# Designing a nanobody against ClpS, mutation by mutation

The target is the ATP-dependent Clp protease adapter protein ClpS from Aphanothecaceae.

Target sequence: MTTEVIEKRSTSSATVRKPAPRYRVLLHNDDFNSMEYVVQTLMQTVAGMTQPQAVDIMMEAHTNGTALVITCALEHAEFYCETLKNHGLTSSIEPDE

Starting nanobody, numbered sequentially rather than by an antibody scheme: QVQLVESGGGLVQAGGSLRLSCAASGIISRIEFMGWYRQAPGKERELVAGIITSTGITYYADSVKGRFTISRDNAKNTVYLQMNSLKPEDTAVYYCAAALNWAPGPSYWGQGTQVTVSS

Backbone model:
């Protein structure tokens, strides 16, 4: 025996796609990689990154210890972070909140 | 081990120009970056412009882009900051700085040179 309760339909929200979670890719400075190498590695790793952008990121890490490289979806952030690490740089990711 | 000596500061009217010089001496072969910081009264020291010595790649803060130009004379181990279209907001002590590597902050500082821009 199947018993169903008749409920008033609540107004269903329109189907709203939540933005995909975003992650910040961070670069941390060190005392053994050259500034030139960091700039070149950033340009080679991050698609579309210009030299002025790479210089700004490198200099932010020099002055503040840490710089934001890019904010993107998790899989891309993991790729960038691991690629930077494979080139001898120190990188991490964190949720963009 | 590295000495940095600034010169070229002074008093100038708004809209005018000044050229700062920074001569480096001592064990300079390891200098990777030379730049200019400035500190206005009551404010923190801020990076204004810099140059990577091996490549000549330059950096400028947004507040000075298009007005200031950094250059380096390799033979003299001297860095210049050409400051054009000066504004009263550019009034500060300007410090030359040098970094030996990518570690946090410069390794060496000059004694500073005053730039005063009157309206």
């Amino acid at each position: 025996m199947t018993t169903e309760v008749i409920e008033k339909r609540s107004t269903s929200s329109a189907t709203v796609r939540k933005p995909a979670p975003r992650y910040r890719v961070l670069l941390h400075n060190d005392d053994f990689n050259s500034m030139e190498y960091v700039v070149q590695t950033l340009m080679q790793t991050v698609a579309g990154m210009t030299q002025p952008q790479a210089v700004d990121i490198m200099m932010e890490a020099h002055t503040n210890g840490t710089a934001l490289v890019i904010t993107c979806a998790l899989e891309h952030a993991e790729f960038y972070c691991e690629t930077l690490k494979n080139h001898g740089l120190t990188s991490s990711i964190e949720p963009d909140e | 081990q590295v000495q940095l000596v600034e010169s070229g500061g002074g008093l100038v009217q708004a809209g005018g120009s000044l050229r700062l010089s920074c001569a480096a001496s001592g064990i300079i072969s390891r200098i990777e970056f030379m730049g200019w910081y400035r500190q206005a009264p009551g404010k923190e020291r801020e990076l204004v412009a810099g140059i990577i010595t091996s490549t000549g790649i330059t950096y400028y803060a947004d507040s000075v882009k298009g007005r200031f130009t950094i250059s380096r004379d390799n033979a003299k181990n001297t860095v210049y900051l050409q400051m054009n279209s000066l504004k009263p907001e550019d009034t500060a002590v300007y410090y030359c700085a040098a970094a030996l590597n990518w570690a946090p902050g410069p390794s060496y500082w000059g004694q500073g040179t005053q730039v005063t821009v009157s309206s």

All structures and binding changes here are computer predictions, not laboratory measurements.

## Trp102Leu

What happens when Trp102Leu puts a smaller, aliphatic side chain into the nanobody's CDR3?

Result: The mutation is predicted to be severely damaging, so the starting design remains the parent, the best design so far.

Trp102 nestles among the target's Leu27, His28, Asn29, Asp30, Met35, Val38, Met58, Ala61 and His62. Its side chain hydrogen-bonds to the Met58 backbone, and its backbone to Asn29. With leucine, no reliable complex emerges, suggesting that this pocket needs a larger occupant.

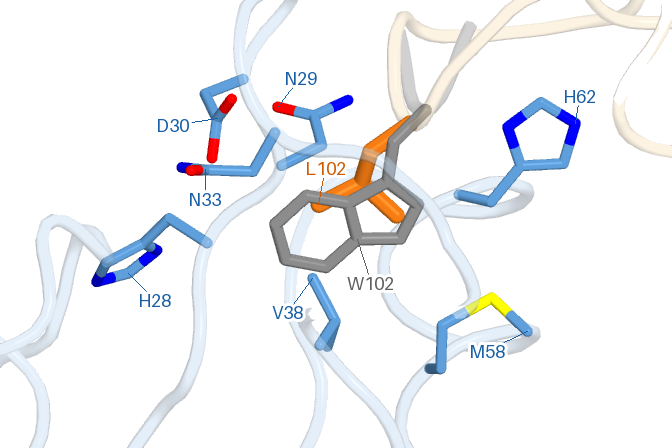
Trp102Leu near target His28, Asn29, Met58 and His62, with the old side chain gray, the new one orange and target residues blue. These views use one predicted model apiece and draw its polar contacts as dashes; the text counts only contacts that most of the models share.

## Phe33Leu

How does Phe33Leu, which trades an aromatic ring for a branched chain in CDR1, affect the design?

Result: Computed binding goes up, and this candidate becomes the parent.

Leucine rests against the target's Met35 and Met59, just as phenylalanine does. The unchanged partners do not explain the gain, though a smaller hydrophobic group may fit these flexible methionines more comfortably.

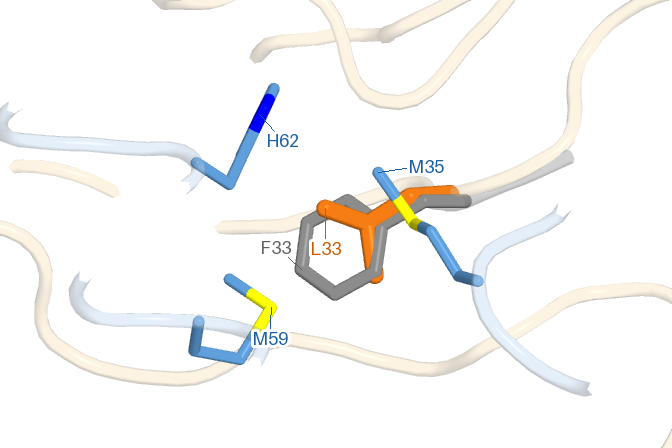
Phe33Leu with target Met35, Met59 and His62.

## Ile52Phe

What follows when Ile52Phe enlarges a hydrophobic side chain in CDR2?

Result: The change is computed to be strongly unfavorable and is dropped.

In the parent, Ile52 only grazes the target's Met35 and Met58. Phenylalanine presses against both and reaches target Val55. New hydrogen bonds appear elsewhere, but the binder's Thr55 leaves target Glu36, and Trp102 loses its backbone bond to Asn29. The ring may push its neighbors out of place, so added contact need not mean a better fit.

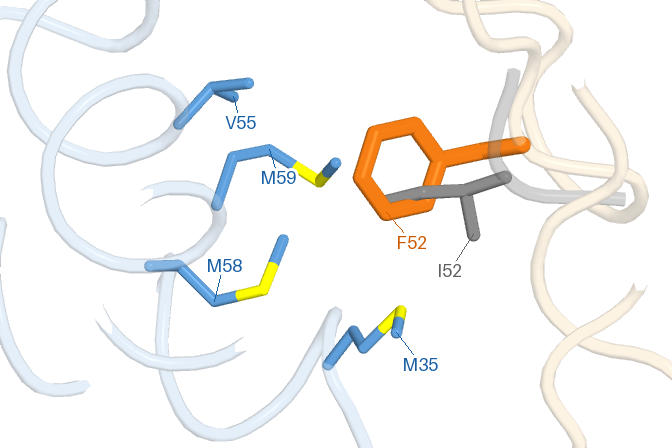
Ile52Phe with target Met35, Val55, Met58 and Met59.

## Thr55Leu

How does the design respond when Thr55Leu swaps a small polar CDR2 residue for a hydrophobic one?

Result: This candidate is predicted to weaken binding greatly, and threonine stays.

The binder's Thr55 lies against target Glu36. Leucine keeps that contact and adds target Val39, while the binder's Glu32 stops packing on Met35 and Trp102 picks up target Asn33. A larger, greasy group may be a poor neighbor for the charged glutamate.

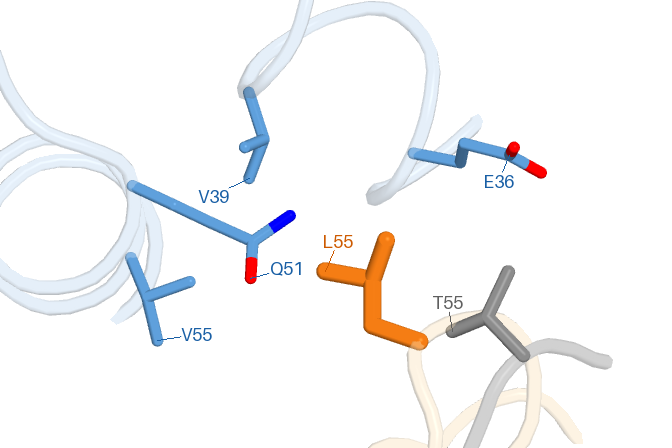
Thr55Leu with target Glu36, Val39, Gln51 and Val55.

## Gly105Ser

What does Gly105Ser do by adding a small polar side chain to CDR3?

Result: It is predicted to be harmful, so the parent keeps glycine.

Gly105 forms a backbone-to-backbone hydrogen bond with the target's His62. Serine loses the bond and hardly reaches that residue. Glycine's lack of a side chain probably allows the close approach or the backbone shape required.

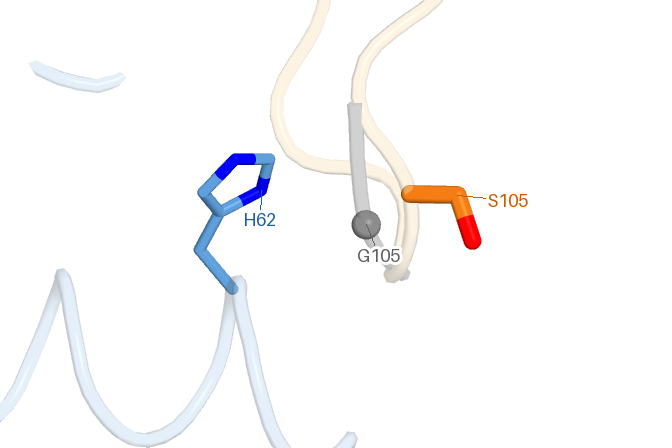
Gly105Ser with target His62.

## Ile57Asp

What comes of Ile57Asp, which places a negative charge in CDR2?

Result: The mutation is predicted to be tolerated, with essentially no change, and the parent is retained.

Ile57 leans on the target's Gln51. Aspartate keeps that contact, adds a hydrogen bond to it and touches target Val55. The binder's Ile52 settles against Met58, but its Glu32 loses packing on Met35 and its Tyr59 on Val55. These shifts may cancel, and Gln51 appears to accept either a polar or a nonpolar neighbor.

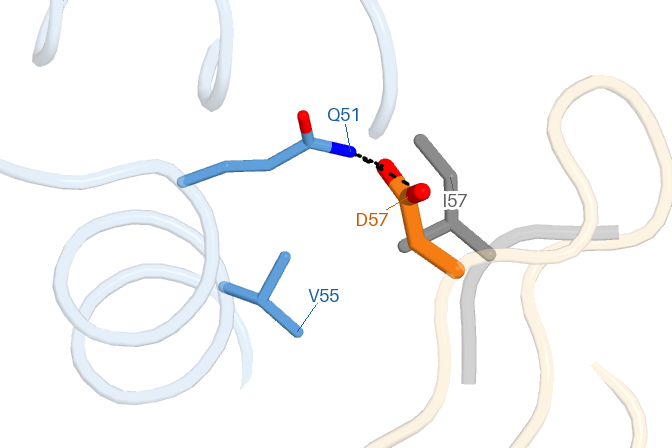
Ile57Asp with target Gln51 and Val55.

## Glu32His

How does Glu32His fare, exchanging a CDR1 carboxylate for an imidazole ring?

Result: Computed binding goes down sharply, and the mutation is discarded.

The binder's Glu32 lies along target Ser34 and Met35 and hydrogen-bonds to the Met35 backbone. Histidine merely brushes Ser34. Met35 sits at the start of a helix, where free backbone NH groups welcome a carboxylate, and histidine probably cannot supply the same reach or charge.

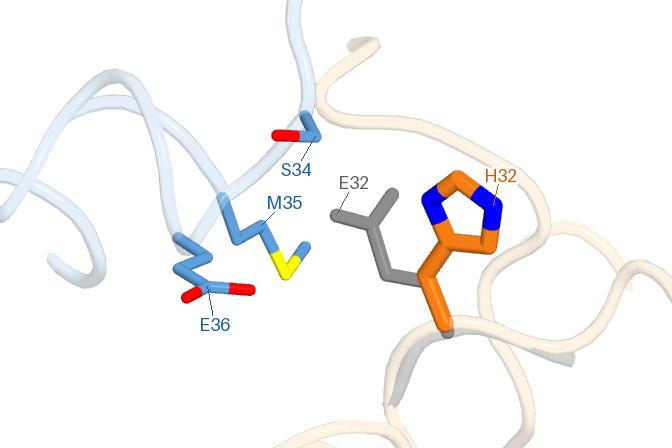
Glu32His with target Ser34, Met35 and Glu36.

## Gly105Pro

What is the effect of Gly105Pro, which stiffens the CDR3 backbone?

Result: The substitution is computed to be unfavorable and is not kept.

Proline has no backbone NH, and it replaces glycine's bond to target His62 with no lasting contact. The loop rearranges: the binder's Trp102 and Pro104 both shift interactions from Asn29 to His62, while Ala103 loses its His62 bond. These replacements apparently do not make up the loss.

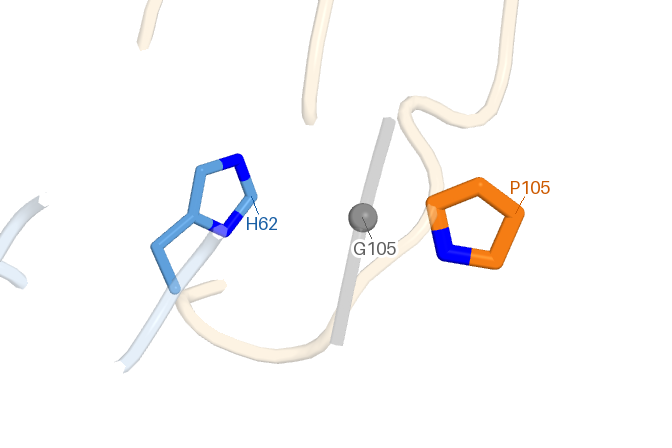
Gly105Pro with target His62.

## Gly105Val

How does the same position take Gly105Val, with its branched hydrophobic side chain?

Result: Valine is predicted to be highly damaging, and the parent stands.

Glycine's backbone bond to target His62 disappears again, leaving only a glancing contact. Valine branches right beside the backbone, which may restrict the loop more than serine does.

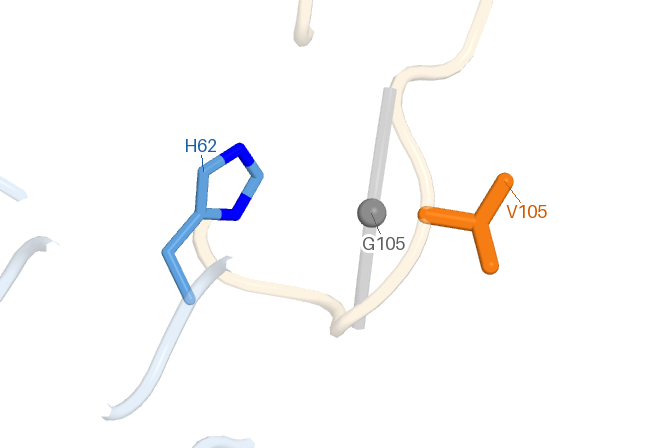
Gly105Val with target His62.

## Leu33Pro

What happens when Leu33Pro brings a rigid ring into CDR1?

Result: The candidate is predicted to weaken binding drastically, so leucine stays.

Leu33 packs against the target's Met35 and Met59, whereas the proline variant has no dependable binding pose. Proline is probably too short to cover the methionines and may also distort the local backbone.

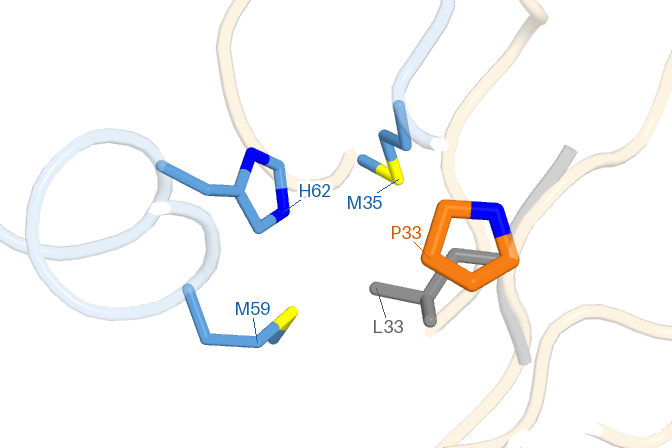
Leu33Pro laid onto the parent's pose, with target Met35, Met59 and His62.

## Ile52Arg

What does Ile52Arg change by putting a long, positively charged side chain in CDR2?

Result: It is computed to be very unfavorable and is set aside.

Isoleucine sits lightly against target Met35 and Met58, but with arginine the complex cannot be placed with confidence. As phenylalanine also fares badly, limited room is a plausible shared cause. A charge among methionines could add to the cost.

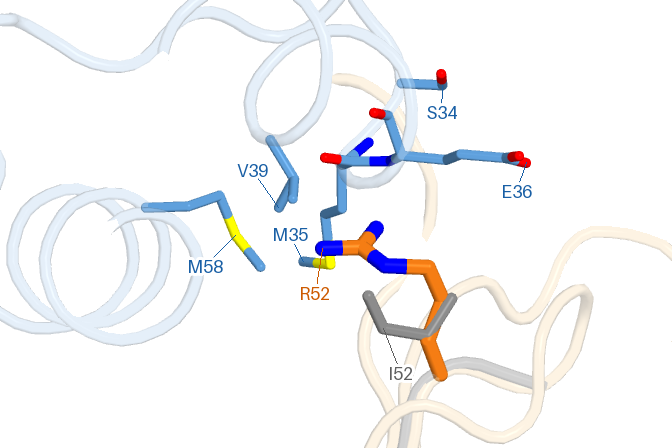
Ile52Arg laid onto the parent's pose, with target Ser34, Met35, Glu36, Val39 and Met58.

## Trp102Phe

How does Trp102Phe, a swap of one aromatic residue for another in CDR3, turn out?

Result: Computed binding goes down, and tryptophan is retained.

Phenylalanine keeps most of the pocket contacts, including target Leu27, Met35, Val38 and Met58. Its backbone now bonds with target Asp30 and Asn33 instead of Asn29. Lacking the indole NH, however, it cannot bond to the Met58 backbone. An aromatic ring seems to do part of tryptophan's job, since the loss is milder than with leucine.

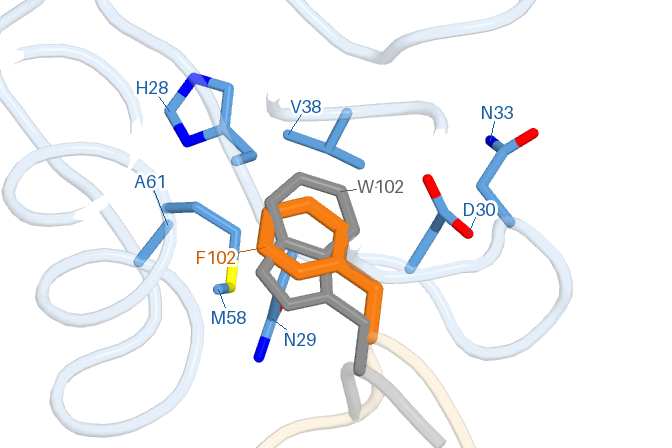
Trp102Phe with target His28, Asn29, Asp30, Val38, Met58 and Ala61.

## Gly105Ile

What results when Gly105Ile introduces a larger aliphatic side chain into CDR3?

Result: Isoleucine is predicted to be very harmful, and glycine remains.

The position loses its bond to target His62 and finds no stable partner. Although Trp102 gains a backbone bond to His62, the binder's Tyr59 comes away from target Val55 and Asp56, and its Glu32 stops packing on Met35. Every replacement tried here breaks glycine's bond, and valine and isoleucine cost most, suggesting that branching near the backbone is especially disruptive.

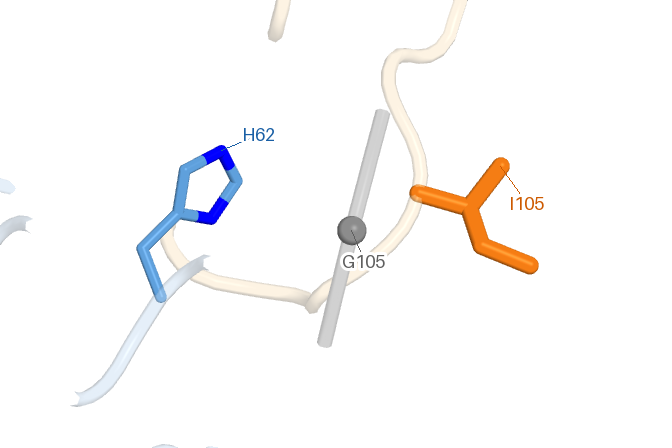
Gly105Ile with target His62.

## Trp102Ile

How does CDR3 respond to Trp102Ile, which replaces the indole with a compact hydrophobic group?

Result: The mutation is predicted to weaken binding markedly and goes no further.

Isoleucine still touches the target's Asn29, Asp30, Val38 and His62, and bonds to Asn33 through its backbone. It no longer reaches Leu27, His28, Met35, Met58 or Ala61. As with leucine, hydrophobic character seems insufficient without the size to fill the pocket.

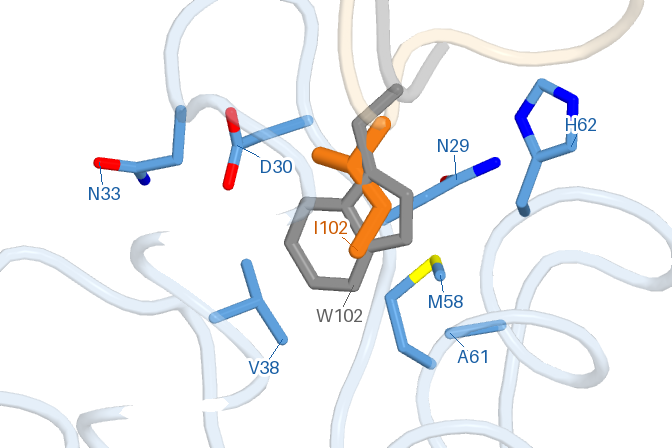
Trp102Ile with target Asn29, Asp30, Val38, Met58, Ala61 and His62.

## Ala103Pro

What does Ala103Pro do by constraining the neighboring CDR3 position?

Result: It is computed to be highly unfavorable, leaving the parent unchanged.

Ala103 touches target Asp31 and uses its backbone to hydrogen-bond with Asp30 and His62. The proline variant yields no trustworthy pose. Removing the backbone NH probably breaks this bridge between the target's loop and helix.

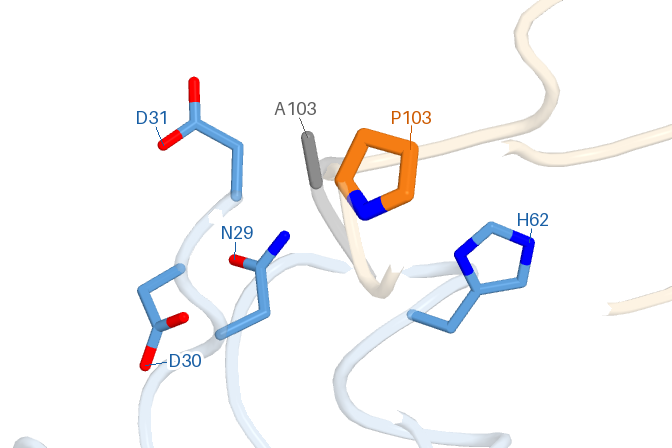
Ala103Pro with target Asn29, Asp30, Asp31 and His62.

## Trp102His

How does Trp102His perform, offering a smaller, more polar aromatic ring?

Result: Computed binding goes down steeply, so tryptophan stays.

No credible docked structure replaces tryptophan's extensive pocket contacts. Histidine can donate a hydrogen bond, but it is probably too small and polar for a cavity lined by target Leu27, Met35, Val38 and Met58.

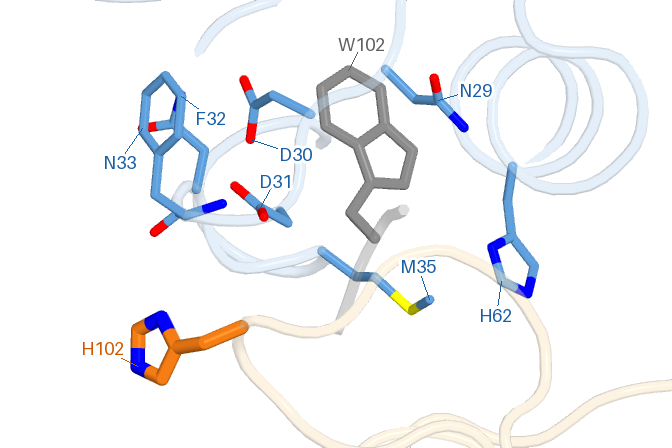
Trp102His laid onto the parent's pose, with target Asn29, Asp30, Asn33, Met35 and His62.

## Pro104Arg

What follows when Pro104Arg exchanges a rigid CDR3 residue for a long, charged one?

Result: The change is predicted to be advantageous, and this candidate becomes the parent.

Pro104 rests on the target's Asn29. Arginine instead lies against target Asn64 and Gly65, where a helix gives way to a loop. No salt bridge appears, so the gain may come from reaching this polar surface or from freeing the backbone.

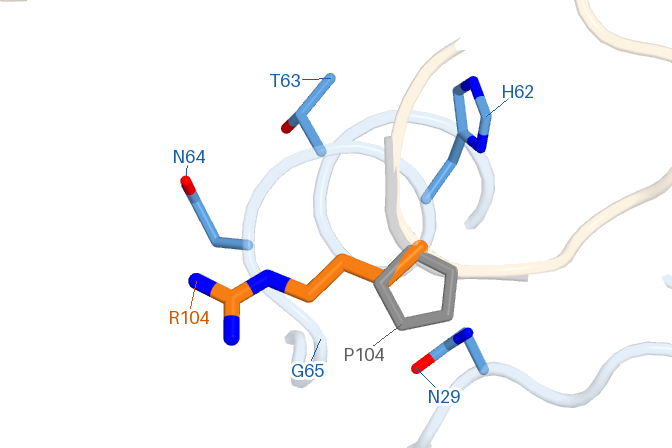
Pro104Arg with target Asn29, His62, Thr63, Asn64 and Gly65.

## Leu33Gly

What is the effect of Leu33Gly, which removes a CDR1 side chain?

Result: Glycine is predicted to be severely damaging, and leucine is kept.

Where leucine covers target Met35 and Met59, glycine scarcely meets Met35. The binder's Leu47 also loses target Thr63, and new backbone bonds from CDR3 do not compensate. Together with phenylalanine and proline, this suggests that the position suits a medium-sized hydrophobic side chain.

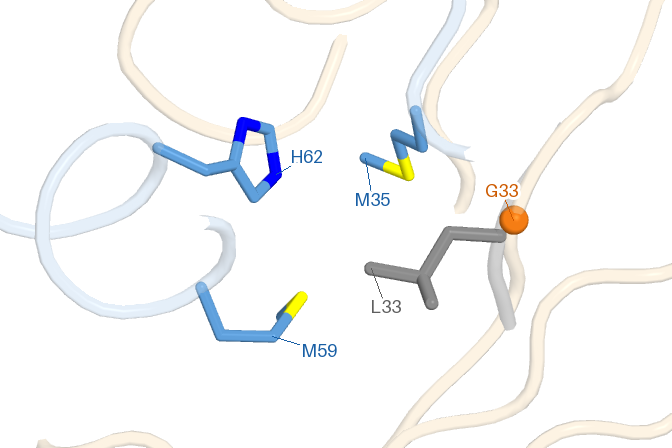
Leu33Gly with target Met35, Met59 and His62.

## The resulting design

The best design carries Phe33Leu/Pro104Arg. Its interface is modelled with confidence, and it is predicted to bind far better than the starting nanobody.

Final sequence: QVQLVESGGGLVQAGGSLRLSCAASGIISRIELMGWYRQAPGKERELVAGIITSTGITYYADSVKGRFTISRDNAKNTVYLQMNSLKPEDTAVYYCAAALNWARGPSYWGQGTQVTVSS

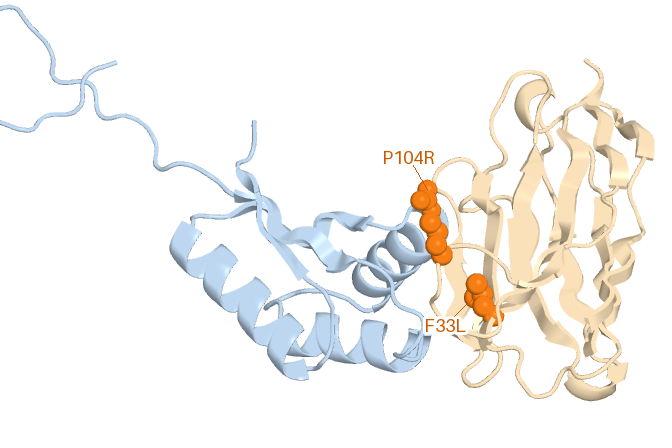
The whole final complex, with the target pale blue, the binder pale orange and the side chains that differ from the start as orange spheres.

## What ClpS wants from a binder

The predictions favor tryptophan at binder position 102, filling the largely hydrophobic pocket and bonding to the target's Met58 backbone. Around it, they favor Ala103 and Gly105, whose backbones engage target Asp30 and His62, and Arg104, which reaches Asn64 and Gly65.

In CDR1, they favor Glu32 against the target's Met35 backbone and Leu33 over Met35 and Met59. In CDR2, the compact Ile52 and Thr55 are preferred to the larger residues tried, while position 57 accepts isoleucine or aspartate.

Other binder residues contribute contacts in the final model but are untested. Tyr59 packs on target Val55, Asp56 and Met59. From the framework, Tyr37 and Leu47 meet target Thr63, and Lys65 forms a salt bridge with Asp56.

The predictions argue against shrinking Trp102, adding a side chain at 105, placing proline at 33 or 103, stripping 33 to glycine, putting histidine at 32, or adding bulk at 52 or 55.